# Mutations at the interface of a nanobody and an AraC-type DNA-binding protein

The starting design is a 115-residue nanobody (VHH) that sits against helices and neighboring loops of its target, an AraC-type DNA-binding protein from Azospirillaceae. All structures and binding outcomes described here are computed, not measured.

Target sequence: MSDLAFDNGGAIAPSPCPPHRGGLAPWQLRRVLRMMGNLAGDHGLADLARECGISVGHFSRAFKQSAGMPPHQWLLERRVAQARHLLATSPSPIAEIAQQCGFADQSHLTRVFERITGTTPGRWRRQLPGVVPENEQPPVG

Starting nanobody: EVQLVESGGGLVQTGDSLRLSCAASGSLSGVFFEAWFRQAPGKQRELVARVTIFGIISYADFAKVRFTISRDTAKQTVYLQMSSLRPEDTAVYYCAVAQGPRLYWGQGTQVTVSS

In silico complex, binder last:
């Protein structure tokens, strides 16, 4: 499946979208990004490619061309951004935040968060004023 | 909704420098990166540089030495400082913002580098 993205008919770009030669059509990109907005959902490459009407291999290349990075990297960066938001706005334990953002576990979140941001979720949260997770305090007694 | 306006393009000579600006209007809540892309005549659009909300910067190989992306958070503006320009840098340069489930684009600014 090699070419369906090139002429998906009457692409009306949201403001001057560059031509989609070799990438996803504007409607394909919007659809896929919306699907990937459900961070906890299981959005395999096969599902995303099927929504675009193209093969998995073609989808990965076309997405990278259009978005500037592979689909898995886009998703991980979105998940890390959401995790950072939750770390700042709630007292939830880091393990719970990892689950809410679609990470396999706290260790997975920590490795990816550090790779992407340069620090760990715990260190970053401790540097924020006024946010201390309830379950990370030592027990009394 | 985010609206993006690029400026700073123009006609320059080989070896010159230019600074492109991308001013964003509207709320940037939910943005996780800002970027510059370019599209030369007859070529596919390609990433030039991007910066995450965490301050992590990445560049395409052709841009690593000669181009610098930066941002002024207070002005909601992203810059691309281009130096040692070459004719192959001739392109329309587009600002892009990834916000939530969307990728927003500016209208583009033309950079033309003559021999």
């Amino acid at each position: 499946m090699s070419d369906l993205a090139f002429d998906n008919g009457g692409a009306i770009a949201p403001s001057p979208c560059p031509p989609h030669r070799g990438g996803l059509a504007p409607w394909q990109l919007r659809r896929v990004l919306r699907m990937m907005g459900n961070l906890a959902g299981d959005h395999g490459l096969a599902d995303l490619a099927r929504e675009c009407g193209i093969s998995v291999g073609h989808f990965s290349r076309a997405f990278k061309q259009s978005a500037g990075m592979p689909p898995h990297q886009w998703l991980l960066e979105r998940r890390v951004a959401q995790a950072r938001h939750l770390l700042a706005t709630s007292p939830s334990p880091i393990a719970e935040i990892a689950q809410q953002c679609g990470f396999a576990d706290q260790s997975h979140l920590t490795r990816v968060f550090e790779r992407i941001t340069g620090t760990t979720p715990g260190r970053w949260r401790r540097q924020l004023p006024g946010v201390v997770p309830e379950n990370e305090q030592p027990p009394v007694g | 909704e985010v609206q993006l306006v690029e400026s700073g393009g123009g006609l320059v000579q080989t070896g010159d420098s230019l600074r492109l600006s991308c001013a964003a209007s509207g709320s940037l809540s939910g943005v996780f990166f800002e970027a510059w892309f370019r599209q030369a005549p007859g070529k596919q659009r390609e990433l030039v540089a991007r910066v995450t909300i965490f301050g992590i910067i990445s560049y395409a190989d052709f841009a690593k030495v000669r181009f610098t992306i930066s941002r002024d958070t207070a002005k909601q503006t992203v810059y691309l400082q281009m130096s040692s320009l070459r004719p192959e840098d001739t392109a329309v340069y587009y600002c892009a913002v990834a916000q939530g489930p969307r990728l927003y684009w500016g209208q583009g600014t033309q950079v033309t580098v003559s021999s």

Residues are numbered sequentially along each chain, not by an antibody scheme. In CDR1, F32 lies against target W74, E77, R78 and A81, and F33 against M69 and W74. In CDR2, R50 forms a salt bridge with target E77, while I53 and F54 meet the surface around target R84. CDR3 places A98 and L103 on target W74, and the framework reaches the target around P18, Q65 and G68. Each mutant is built from, and compared with, the working design, the best one up to that point.

## P101N and L103Y

Given P101N and L103Y together, the model expects greatly diminished binding. In the working design, P101 grazes target L33, R34 and R78, and L103 rests on target W74. The mutant cannot be placed reliably, so its contacts are unknown. Losing proline may loosen CDR3, or tyrosine may fit poorly, but the effects cannot be separated.

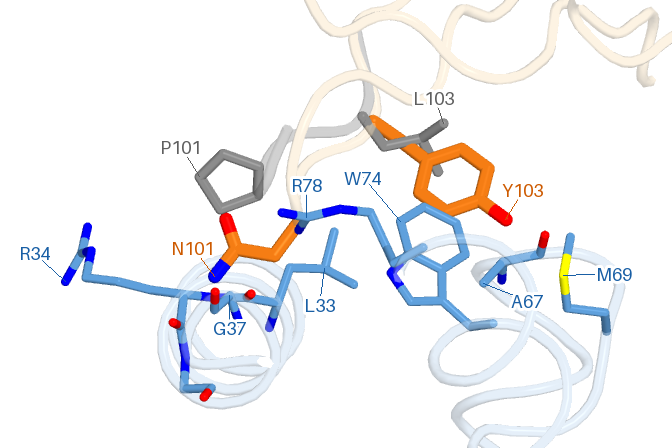
L103Y and P101N are overlaid on the earlier pose near target L33, R34, W74 and R78, with old side chains gray, new ones orange and target residues blue. Here and below, any dashes link polar atoms that lie close in one sampled model; some don't hold up in repeat predictions, and the text doesn't count them.

## I56Y and G100I

In essence, I56Y with G100I pushes predicted binding sharply downward. Before mutation, I56 skims target I116 and T117, and the G100 backbone hydrogen-bonds to target R78. No dependable pose emerges afterward. A branched side chain may disturb a backbone shape that glycine allows, although the new tyrosine could also be responsible.

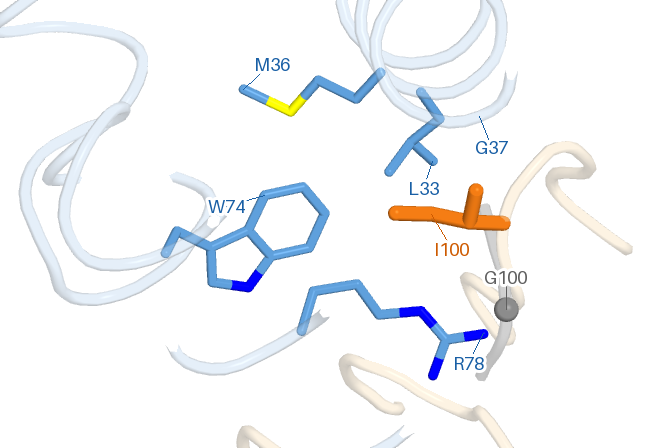
G100I is shown with target L33, G37, W74 and R78.

## I56K

Set against the working design, the I56K mutant is predicted to bind more tightly. Isoleucine makes only glancing contact with target I116 and T117, and lysine finds no lasting partner as the pose shifts. A charged side chain may suit this peripheral CDR2 position better than a hydrophobic one, but no direct contact explains the gain. I56K is carried forward.

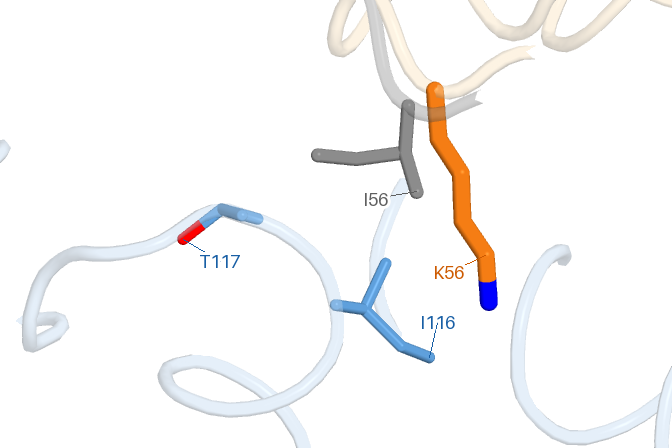
I56K is shown beside target I116 and T117.

## R50K and L103T

With R50K and L103T, binding is expected to be much weaker. In the working design, R50 lies on target M69 and pairs with E77, while L103 touches target W74. The mutant's placement is uncertain. Lysine keeps the charge but lacks arginine's broad hydrogen-bonding group, and threonine offers less hydrophobic surface than leucine, so either mutation could contribute.

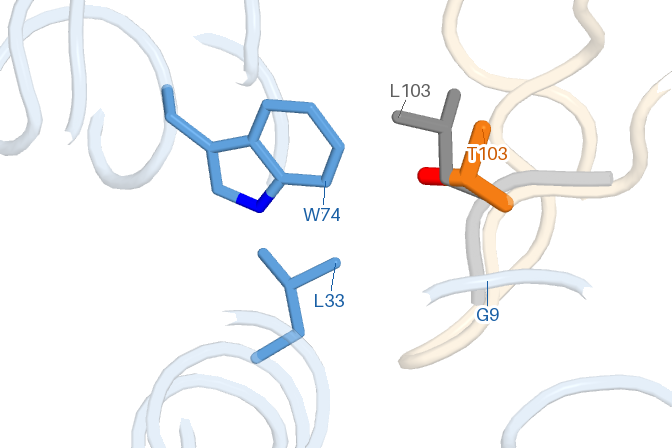
L103T is overlaid on the earlier pose near target G9, L33 and W74.

## F32L

F32L moves predicted binding far downward. Leucine still meets target W74, E77 and R78 but no longer reaches A81. Elsewhere, binder Q44 leaves target G22, and binder L103 leaves W74. The broad phenyl ring probably fills this helical surface, and steadies the surrounding interface, in a way that leucine cannot.

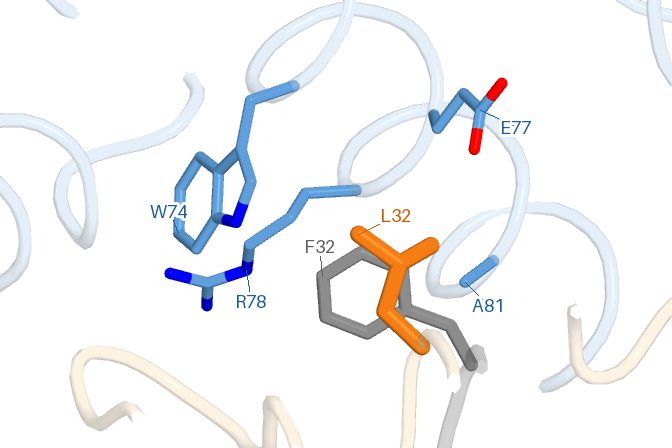
F32L is shown with target W74, E77, R78 and A81.

## F54I

Compared with the working design, the F54I mutant binds more weakly in the model. Phenylalanine spans target V80, A81, R84, I116 and T117, whereas isoleucine gives up V80 and A81. The nanobody also shifts, and its R50 loses the salt bridge to target E77. A shorter, branched side chain may seat CDR2 less well than a ring does.

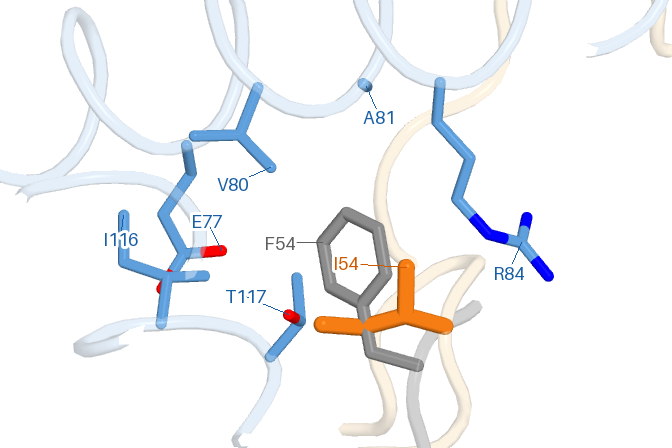
F54I is shown with target V80, A81, R84, I116 and T117.

## F33L

Given F33L, the model expects diminished binding. Leucine touches target M69 and W74, as phenylalanine does, but the pose changes. Binder I53 gains contact with target A81, while binder Q44 parts from G22 and the R50 salt bridge to E77 breaks. The cost may lie in this rearrangement, since the partners of position 33 do not explain it.

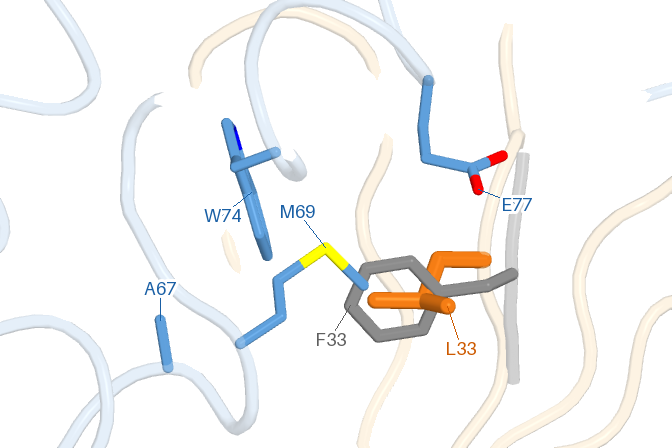
F33L is shown with target A67, M69, W74 and E77.

## L103P

L103P drives predicted binding steeply downward. Leucine rests against target W74, whereas the proline mutant has no well-defined position on the target. Proline restricts the backbone and removes an amide hydrogen, so it may distort the end of CDR3 as well as change the side-chain packing.

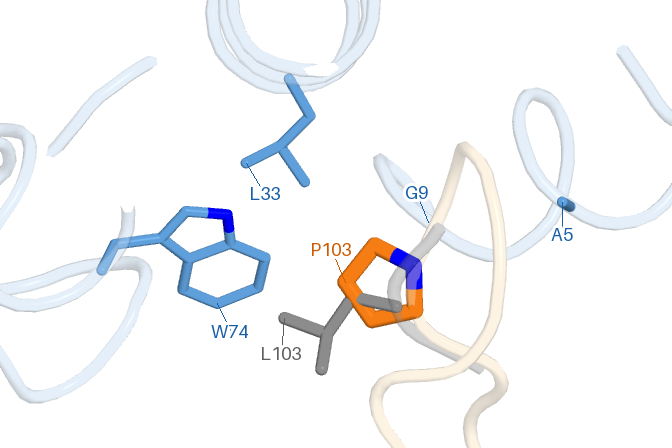
L103P is overlaid on the earlier pose near target A5, G9, L33 and W74.

## F54Y and P101D

Relative to the working design, the mutant carrying F54Y and P101D is predicted to bind more tightly. P101 only brushes target L33, R34, G37 and R78, but D101 forms a salt bridge with R78. Y54 keeps a ring against target R84, I116 and T117 while releasing V80 and A81, and binder L103 comes off target W74.

The new charge pair is a plausible source of the gain, though neither mutation is tested alone. Tyrosine gives up the same local contacts as isoleucine, which suggests that V80 and A81 are not essential partners for position 54. Both mutations join I56K in the working design.

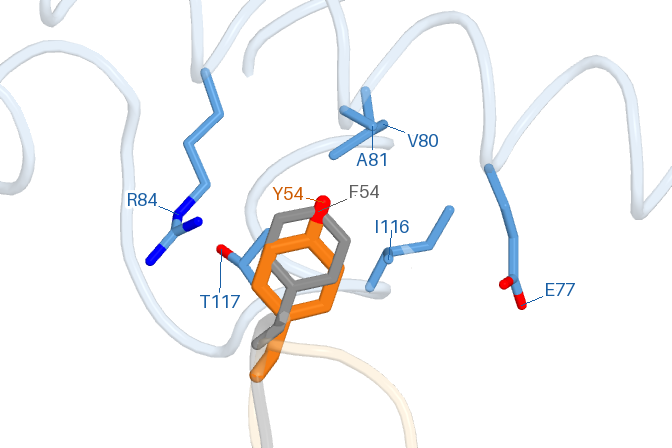
F54Y is shown with target V80, A81, R84, I116 and T117.

## F32L and T52N

With F32L and T52N, the expectation is reduced binding. Leucine retains only target R78, losing the ring's contacts with W74, E77 and A81. T52 scarcely meets target E77, whereas N52 hydrogen-bonds to the backbone of target I116. Binder R102 also gains contact with target R30. These additions apparently fail to make up for the lost packing.

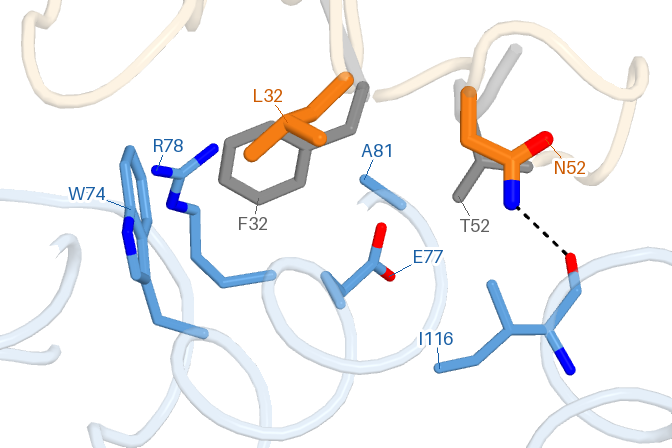
F32L and T52N are shown with target W74, E77, R78, A81 and I116.

## F32L

On its own, F32L pushes the predicted binding of the current working design far downward. Contact at position 32 again shrinks to target R78, and binder R45 loses its backbone hydrogen bond to target Q65. A large loss in both backgrounds supports a need for the ring. It also suggests that T52N softens the loss in the preceding mutant.

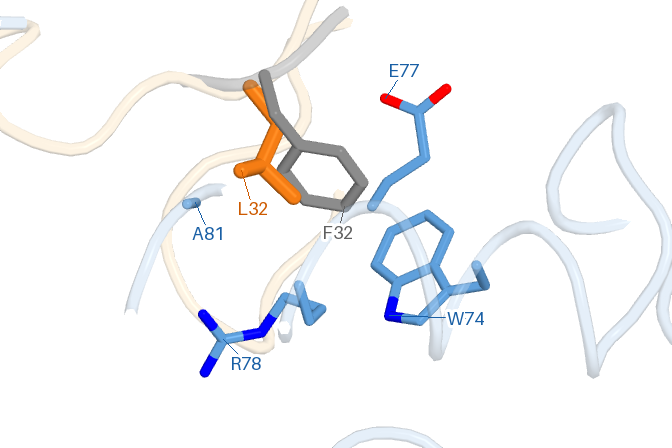
F32L is shown against target W74, E77, R78 and A81.

## T52P

Against the working design, the T52P mutant is computed to bind more weakly. Threonine has only marginal contact with target E77, and proline has no stable partner. The pose shifts, returning binder L103 to target W74 but drawing binder Y54 off target I116. Position 52 may therefore matter through its effect on the shape of CDR2.

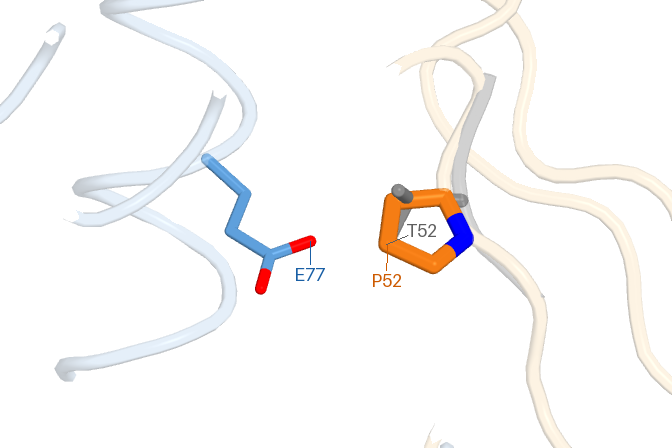
T52P is shown beside target E77.

## F33V

Given F33V, the model expects essentially unaltered binding. Valine keeps target M69 but loses W74. As the pose adjusts, binder R50 exchanges its salt bridge with E77 for a hydrogen bond to the backbone of target G68. That bond may compensate in a way not seen with F33L, although the two mutants also differ in background. The working design retains F33.

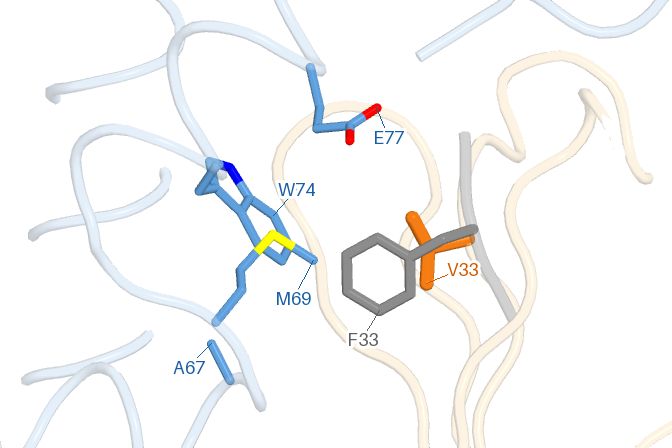
F33V is shown with target A67, M69, W74 and E77.

## L103F

Overall, L103F moves predicted binding downward. Leucine now sits loosely by target L29, L33, S66 and A67, whereas phenylalanine settles against A67 and W74. The added packing does not explain the loss, though the larger ring may carry a cost in crowding or loop strain.

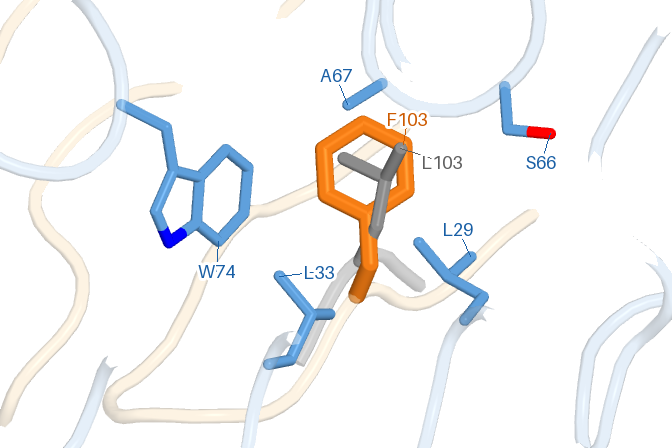
L103F is shown with target L29, L33, S66, A67 and W74.

## F32E and I53E

Compared with the working design, the mutant carrying F32E and I53E is predicted to bind far more weakly. F32 covers target W74, E77, R78 and A81, and I53 leans on target R84. With the glutamates, no reliable arrangement is found. Although they could in principle pair with the arginines, they remove hydrophobic surface, and E32 may be repelled by target E77. Their separate effects are unknown.

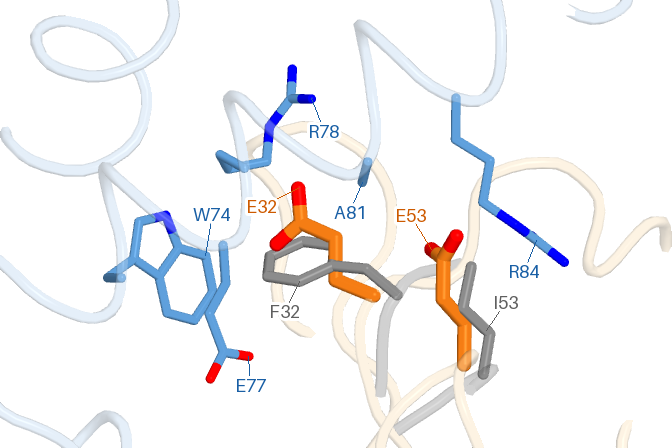
F32E and I53E are overlaid on the earlier pose near target W74, E77, R78, A81 and R84.

## The design with F54Y, I56K and P101D

The best design overall carries F54Y, I56K and P101D. It is predicted to bind far better than the starting nanobody, with moderate confidence in the modeled interface.

Final nanobody: EVQLVESGGGLVQTGDSLRLSCAASGSLSGVFFEAWFRQAPGKQRELVARVTIYGKISYADFAKVRFTISRDTAKQTVYLQMSSLRPEDTAVYYCAVAQGDRLYWGQGTQVTVSS

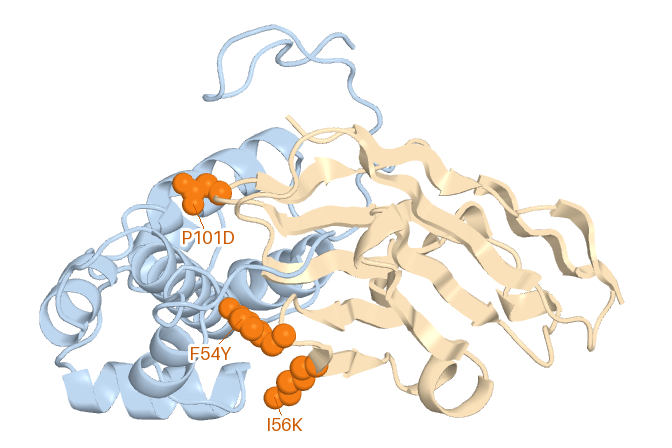
The final complex is shown with the target pale blue, the binder pale orange and the side chains of F54Y, I56K and P101D as orange spheres.

The predictions favor a binder that covers the target helix from W74 to R84 with rings and complementary charges. The clearest preference is for phenylalanine at binder position 32, across target W74, E77, R78 and A81. An aromatic residue also appears to suit position 54, against target R84, I116 and T117. Binder D101 and R50 complement target R78 and E77, respectively, although D101 is tested only alongside Y54, and the R50 bridge is dispensable in the F33V mutant. Position 33 tolerates valine in the final background, and peripheral position 56 does better with lysine than isoleucine. Framework contacts around target P18 and Q65 complete the interface but remain untested.

The predictions disfavor leucine at binder positions 32 and 33, isoleucine at 54, proline at 52 or 103, and phenylalanine in place of L103. On the weaker evidence of paired mutations, they also favor keeping G100 and R50 and avoiding glutamate at 32 and 53.